Researcher: The target is an addiction module component from Aureimonas: MSTESLKYAKFDDSNGRSHASPDAVVDHPELDHDEKHSILKEWRARVDADNRADGIDPTASTLDQAIERLAGLRT

The starting antibody Fv is: VH: QVQLVQSGAEVKKPGASVKVSCKASGYDFEYHAYHWVRQAPGQGLEWMGYIFVFYEIEKYNEKFRGKATMTSDTSASTAYMELSSLRSDDTAVYYCARRGPENNSFGYWGQGTTVTVSS VL: DIVMTQSPSTLSASVGDRVTITCKASQDVSSYLAWYQQKPGKAPKLLISDATNLESGVPSRFSGSGSGTEFTLTISSLQPDDFATYFCQQSLFYPYTFGQGTKLEIK

Here is the predicted structure of the unmutated complex.
């Protein structure tokens, strides 16, 4: 259960790919590891910017859970 | 093998500051989050926040905002936490922690740094 | 903040006993729940992740169960090495929070 903005339940990256969830990025069959990190970094930055604009202090960590999971896959 | 080695114990007077270090052995320092957890004497564990260099994240438990400042030195593979305006209730063991290889829970912990604040 | 409440706070038991420690979350935390063991003077050690997943190298007598708001750590046959303090921790919502701890003592 996430308290993140519903407008970030999916993400269109800057290369035109659409991602249904942060975990979908981590589990993507064709993206390489560095690409996955870049997409999640882009996603996180956008969420942070929109939360500041909307005055929201997000309490859920599901995007950050996916980021951490991706980091673990490199080790 | 990943190890987190923290700086030694500190004794400080109220009003001073302290900077605790957490040196990570291994590789890919910037691609991991380094969390800080405190434990006051005889008390439970409190999550303080984390720093994640690649993602440019410094996330704080709001309880410690203004008290704790998290920084890093990637070339030294070291995370830091500075505590300012120390008070006696800042006396605690401060741990750094990182996720382990299999999940997002804290599989790797530093040995802890005891900070004692007394007049 | 999510309050994690452990029961009991202190538990006295003998070697060979089956022991159960309960953790209750003030909100649904799904399966984002870990269990840690801590001995005096030592850092916590991860036992269970994602509510039920046994960490590599942890004896199989440890098991975790539950989801949502109620979680249980079970030690099926208590060994001398198991006398320690145990903490649950949720990681779904910021700030991450720990239970107050359960001290498991030799009877």
């Amino acid at each position: 259960m996430s308290t993140e903005s519903l407008k970030y339940a999916k993400f269109d990256d800057s290369n035109g790919r659409s991602h249904a969830s942060p975990d979908a990025v981590v589990d993507h069959p064709e993206l390489d590891h560095d690409e996955k990190h870049s997409i999640l970094k882009e996603w996180r930055a956008r969420v942070d910017a929109d939360n500041r604009a909307d005055g929201i202090d997000p309490t859920a960590s599901t995007l950050d859970q996916a980021i951490e999971r991706l980091a673990g896959l490199r080790t | 093998q990943v190890q987190l080695v923290q700086s030694g114990a500190e004794v400080k007077k109220p009003g001073a500051s302290v900077k605790v270090s957490c040196k990570a052995s291994g590789y890919d320092f910037e691609y991991h989050a380094y969390h800080w957890v405190r434990q006051a004497p005889g008390q439970g564990l409190e999550w303080m926040g984390y720093i994640f260099v690649f993602y440019e994240i410094e996330k704080y438990n709001e309880k410690f905002r203004g008290k704790a400042t998290m920084t890093s030195d990637t070339s030294a593979s070291t995370a830091y936490m500075e505590l300012s305006s120390l008070r006696s209730d800042d006396t605690a063991v401060y741990y750094c922690a990182r996720r382990g290889p299999e999940n997002n829970s804290f599989g790797y912990w530093g040995q802890g740094t005891t900070v004692t604040v007394s007049s | 903040d999510i309050v994690m409440t452990q029961s009991p706070s202190t538990l006295s038991a003998s070697v060979g006993d089956r022991v159960t420690i309960t953790c209750k979350a003030s909100q649904d935390v799904s399966s984002y729940l870990a269990w840690y063991q801590q001995k005096p003077g030592k850092a916590p050690k991860l036992l269970i992740s994602d509510a039920t997943n046994l960490e590599s190298g942890v004896p199989s007598r440890f098991s975790g169960s539950g989801s949502g708001t109620e979680f249980t750590l079970t030690i099926s046959s208590l060994q001398p090495d198991d006398f320690a303090t145990y903490f649950c921790q949720q990681s779904l919502f910021y700030p991450y929070t720990f239970g107050q701890g359960t001290k498991l003592e030799i009877k």

Where do they meet?

Modeller: Mainly along helical target residues from A60 to G72, with VH CDR-H2 also reaching H37, K41 and R44. Numbering is sequential within each chain; binder residues carry VH or VL, and bare residues are the target's. All structures and binding effects here are computed predictions, not measurements.

Researcher: Taking the start as our reference, is VH N104E/VL S91T an improvement or a regression?

Modeller: A predicted regression. VH N104 hydrogen-bonds to Q65 and to the backbones of Q65 and R69, whereas glutamate only rests against Q65. VL T91 keeps serine's backbone bonds to S61 and Q65. A negative charge near E68 may be the problem, though the mutations aren't separated.

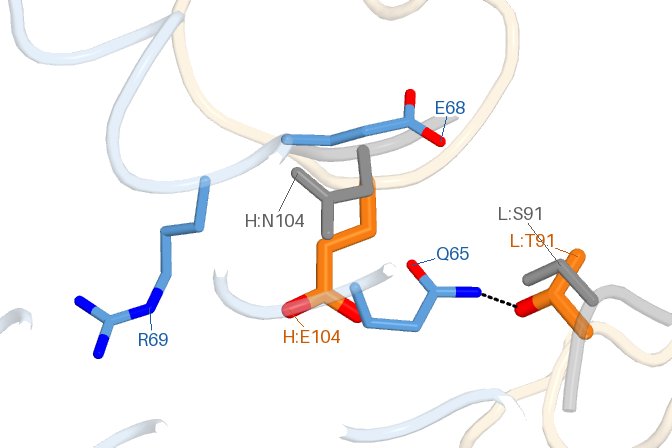
VH N104E/VL S91T near Q65, E68 and R69, with old side chains gray, new ones orange and target residues blue. Throughout, dashed lines are the polar contacts of just the one model drawn; the text counts only contacts that most of the models share.

Researcher: If VH Y31R/VL Y94L were built, would it beat the reference?

Modeller: Probably not; it is predicted to fall short. VH Y31 lies against H37, while VL Y94 covers T59, A60 and S61 and hydrogen-bonds to D64. Both rings go, and leucine has no hydroxyl to offer D64. The variant can't be placed reliably, so its contacts are unknown.

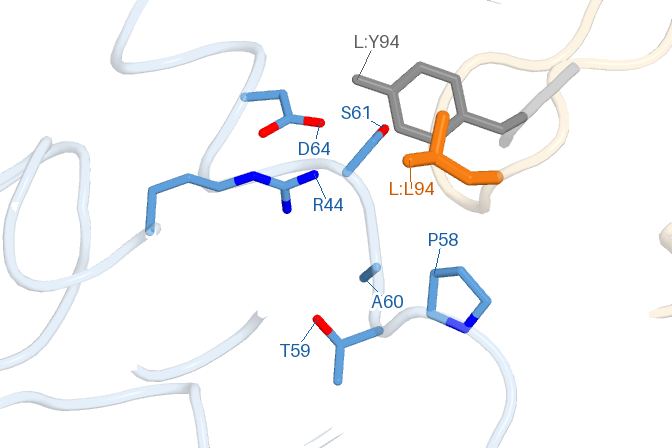
VL Y94L with target R44, P58, T59, A60, S61 and D64.

Researcher: Is VH A33G/F54Y harmful or helpful to the complex?

Modeller: Helpful, by prediction, and it becomes the reference. VH A33 only grazes E68, but glycine bonds to it through the backbone, perhaps because removing the methyl lets the carboxylate approach. The binder shifts: VH Y54 brushes R74 instead of meeting H37 and K41, VH F52 gains E68, and VH Y55 loses its bond to H37. Either mutation could be responsible.

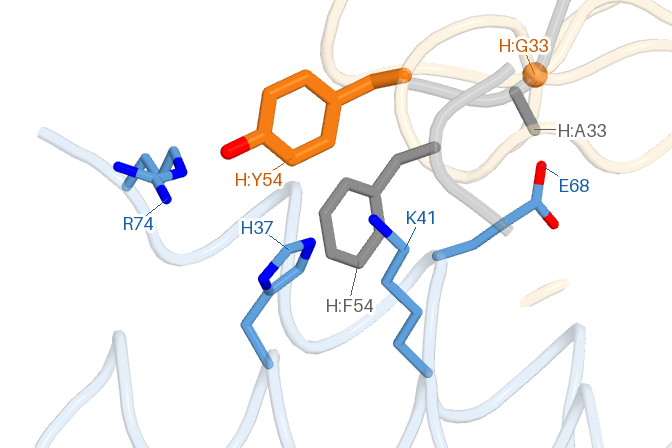
VH A33G/F54Y with target H37, K41, E68 and R74.

Researcher: Does VH G33K/VL S30E improve binding or set it back?

Modeller: It is a large predicted setback. VL S30 has no stable contact to lose, while VH G33 sits right at E68. Lysine might crowd that spot despite its complementary charge, but there is no dependable pose to confirm it.

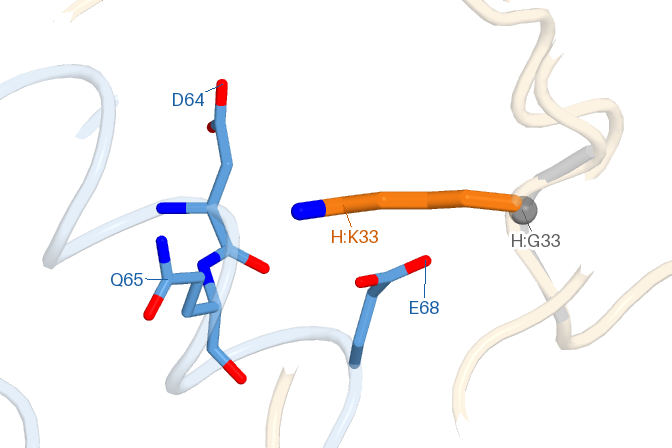
VH G33K laid onto the earlier design's pose, beside target D64, Q65 and E68.

Researcher: Would VH N104P/VL Y32L bind better than the reference?

Modeller: Probably not; they are predicted to be about even, so the reference stays. In this pose VH N104 merely leans on Q65, which proline also does. VL Y32 lies against T62 and Q65, while leucine only skims them and K7. Neither original side chain seems essential here.

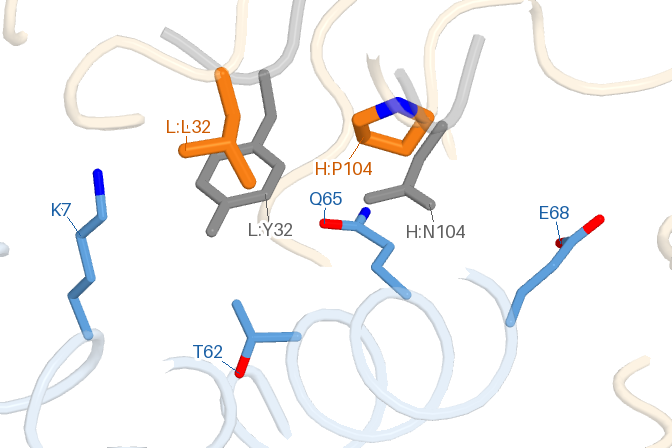
VH N104P/VL Y32L with target K7, T62, Q65 and E68.

Researcher: Does VH R99Y/N103V hurt or help?

Modeller: It helps in the model and is carried forward. VH N103 has no lasting contact, whereas valine nestles against E68 and R69, plausibly using the carbon stems of those charged side chains. VH Y99 contacts Q65 and E68, where arginine meets E68 and R69. The pose moves too, letting VH H32 bond to E68 and touch A71, so neither mutation alone earns the credit.

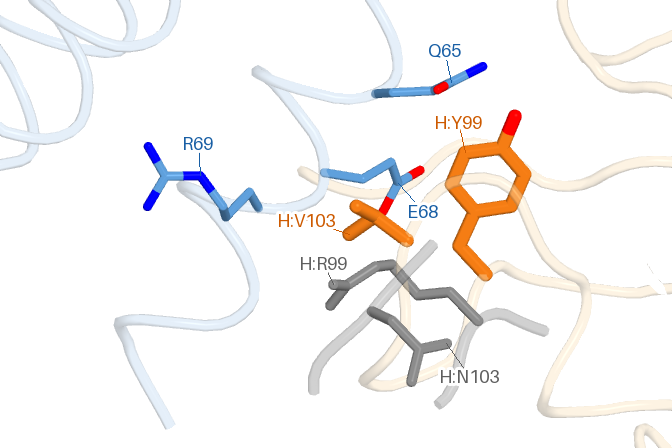
VH R99Y/N103V with target Q65, E68 and R69.

Researcher: Is VH H32K/Y54A a step forward or back?

Modeller: A long step back in predicted binding. Lysine loses the VH H32 bond to E68 and scarcely reaches it. In the current reference, VH Y54 lies against H37 and K41, with a backbone bond to K41; alanine holds neither. The binder shifts, and the VH E56 salt bridge to K41 breaks. The ring may help seat that whole loop.

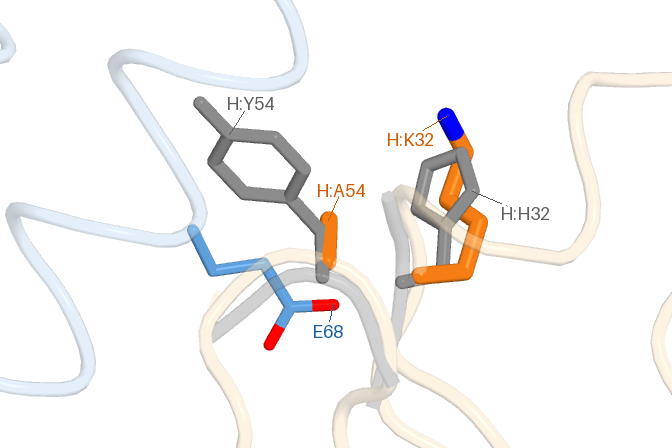
VH H32K/Y54A near target E68, with the old binder laid onto the new pose.

Researcher: Would VH H32N/Y55D outdo the reference?

Modeller: Probably not; they come out about level in the prediction, and the reference stands. Asparagine also gives up the VH H32 bond to E68, so that bond seems expendable. VH D55 loses tyrosine's contact with L40, but still hydrogen-bonds to H37 and adds a salt bridge and backbone bond to K41. These may offset the losses, which include the VH Y50 bonds to R44 and D64.

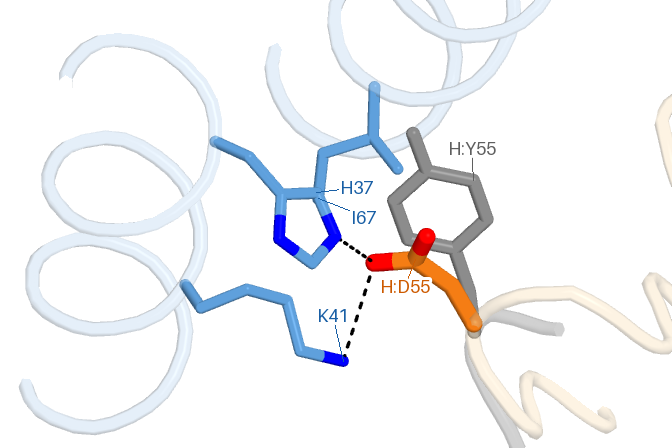
VH Y55D near target H37, K41 and I67, with the old binder laid onto the new pose.

Researcher: Is VH E56K/N104L harmful or helpful?

Modeller: Harmful, as computed. VH E56 pairs with K41, and lysine replaces that partner with a like charge that finds no steady contact. VH L104 keeps Q65 and adds E68, but the pose shifts and VH H32 leaves E68 and A71. The charge reversal is a plausible cause, though it isn't isolated.

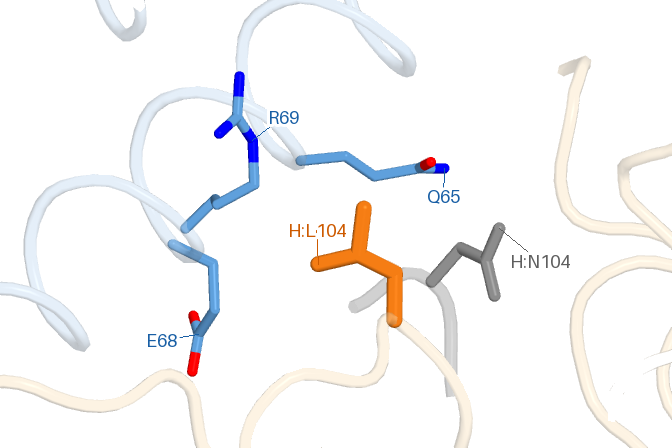
VH N104L with target Q65, E68 and R69.

Researcher: For binding, is VH F52W/Y99R an improvement or a regression?

Modeller: A predicted improvement, and the new reference. VH F52 contacts I67, while the larger tryptophan spans D64, I67 and E68, neighbours on one helix face. The restored VH R99 keeps E68 but lacks tyrosine's contact with Q65. Nearby, VH R98 gains a salt bridge to E68, and VH V103 takes over Q65 from VH N104. Broader coverage of the helix may explain the gain, though both mutations could contribute.

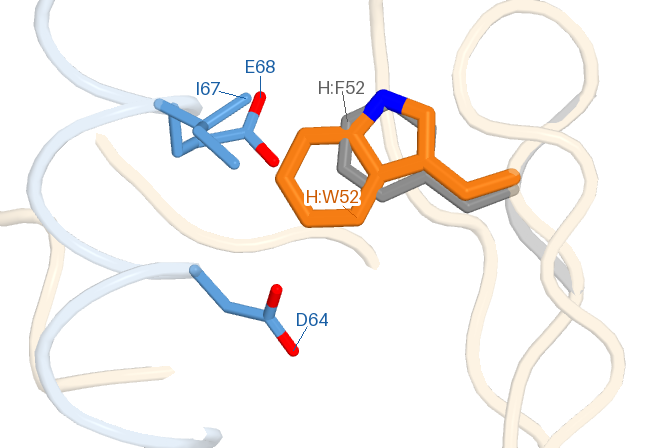
VH F52W with target D64, I67 and E68.

Researcher: If built, would VH W52F/VL F93Y beat that?

Modeller: Probably not; it is expected to fall far short. VH F52 retains I67 and E68 but loses D64, and the VH Y50 bond to R44 disappears. VL Y93 keeps the loop contacts at I56, D57 and P58 and adds G55. That points toward the smaller VH ring, without clearing the VL mutation.

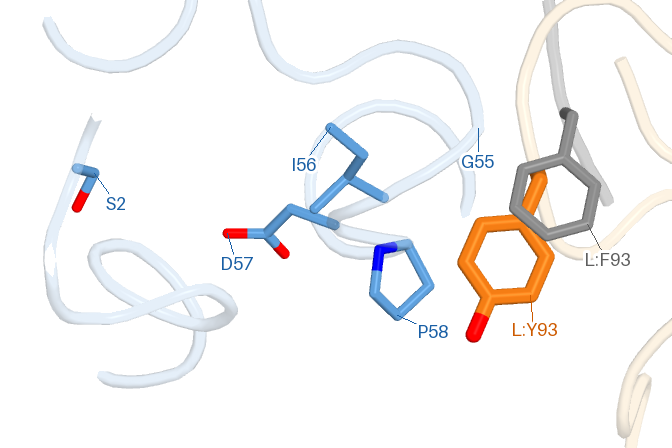
VL F93Y with target S2, G55, I56, D57 and P58.

Researcher: Does VH Y50F/VL S30F help or harm the complex?

Modeller: It harms the modelled complex. VH Y50 hydrogen-bonds to R44 and D64; without the hydroxyl, the ring hardly meets either. VL F30 reaches M1 and T3, where serine has no regular partner, but any benefit there apparently fails to compensate.

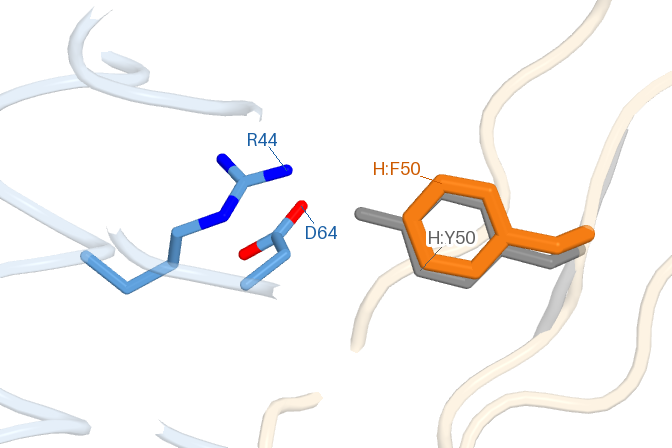
VH Y50F with target R44 and D64.

Researcher: Is VH Y27D/Y31F a gain or a loss?

Modeller: Neither; predicted binding is on par, and the reference is kept. VH position 27 makes no consistent contact with either side chain. VH F31 sits against H37 as tyrosine does, suggesting that the ring suffices there. Elsewhere, VH R99 picks up Q65 and VH G33 loses its bond to E68.

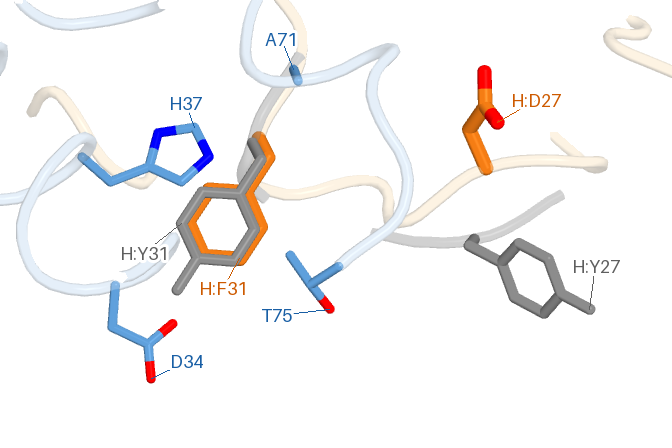
VH Y27D/Y31F with target D34, H37, A71 and T75.

Researcher: Would VH Y55F/VL Y32V outperform the reference?

Modeller: Probably not; its predicted binding is far worse. VH Y55 hydrogen-bonds to both the side chain and backbone of H37. Phenylalanine keeps K41 and I67 but loses those bonds and L40, and the VH E56 salt bridge goes too. VL V32 drops T62 and just brushes Q65. Since leucine is tolerated there with similarly thin contact, the missing VH hydroxyl is the likelier cause.

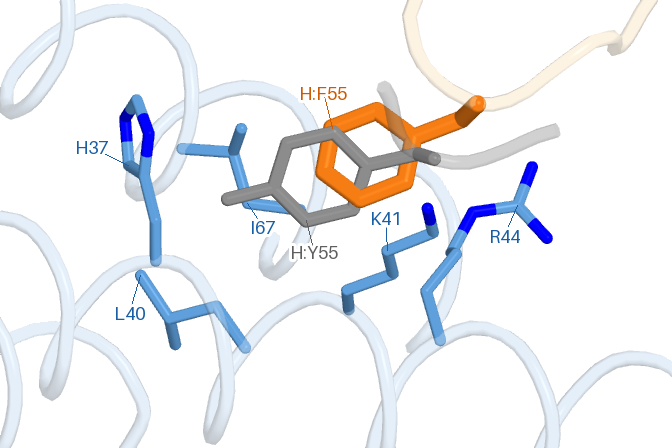
VH Y55F with target H37, L40, K41, R44 and I67.

Researcher: Is VH H32I/VL S91E helpful or harmful?

Modeller: Very harmful, by prediction. Isoleucine loses the VH H32 bond to E68, although the asparagine design tolerates that loss. VL E91 preserves the backbone bonds to S61 and Q65. However, VH R98 loses its salt bridge and VH V103 leaves Q65 and E68. Added bulk or charge near this acidic helix may disturb CDR-H3, but the contacts don't settle which mutation does it.

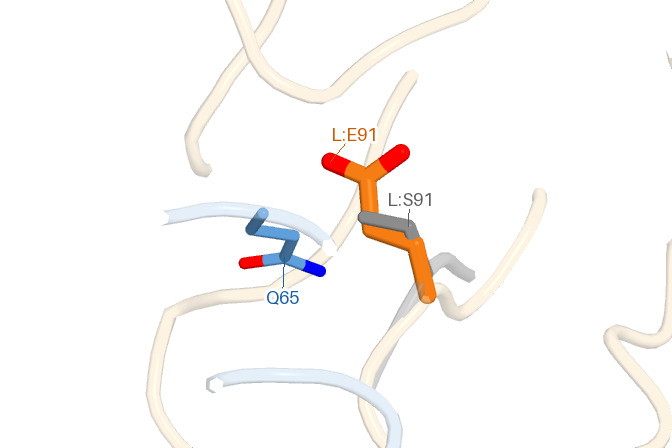
VL S91E with target Q65.

Researcher: Does VH W52F/Y55L improve on the reference or regress?

Modeller: It regresses sharply in the prediction. VH F52 holds only E68, giving up D64 and I67. VH L55 holds only I67, without the H37 bonds or the L40 and K41 contacts. VH H32 also lets go. Both smaller side chains seem to leave helical surface uncovered.

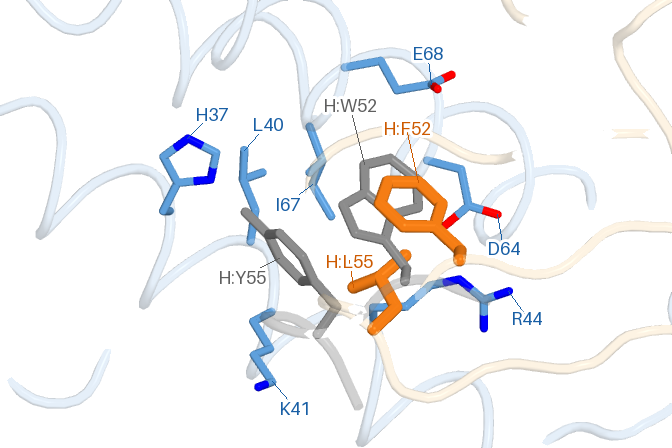
VH W52F/Y55L with target H37, L40, K41, R44, D64, I67 and E68.

Researcher: Which design is best overall?

Modeller: The one carrying VH A33G/F52W/F54Y/N103V, with VL unchanged. It has a confidently modelled interface and is predicted to bind far better than the start: VH: QVQLVQSGAEVKKPGASVKVSCKASGYDFEYHGYHWVRQAPGQGLEWMGYIWVYYEIEKYNEKFRGKATMTSDTSASTAYMELSSLRSDDTAVYYCARRGPEVNSFGYWGQGTTVTVSS VL: DIVMTQSPSTLSASVGDRVTITCKASQDVSSYLAWYQQKPGKAPKLLISDATNLESGVPSRFSGSGSGTEFTLTISSLQPDDFATYFCQQSLFYPYTFGQGTKLEIK

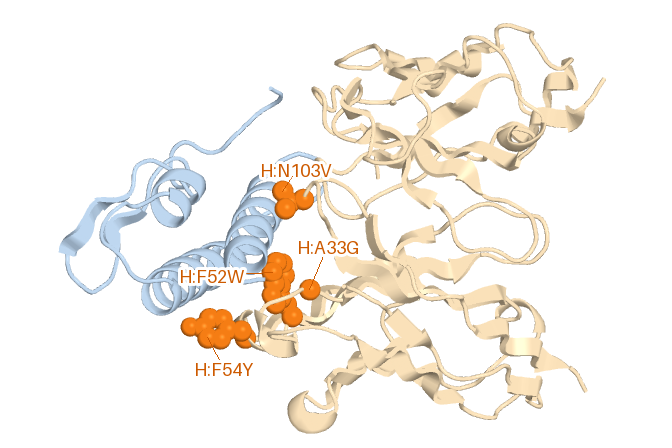
The whole final complex, target pale blue and binder pale orange, with side chains that differ from the start as orange spheres.

Researcher: What does this target want from a binder?

Modeller: The mutations come in pairs, so individual roles are inferred. Along D64 to R69, the predictions favor close coverage: tiny VH G33, broad VH W52 and hydrophobic VH V103, with VH R98 pairing with E68. Toward H37, K41 and R44, they favor an aromatic at VH 54, an acid at VH 56, the VH Y50 hydroxyl, and a hydrogen-bonding side chain at VH 55, tyrosine or possibly aspartate. VL F93 covers the target loop, while VL Y94 bonds to D64.

They disfavor designs with lysine at VH 32, 33 or 56, glutamate at VH 104 or VL 91, leucine at VL 94, smaller side chains at VH 52 or 54, or purely nonpolar ones at VH 50 or 55.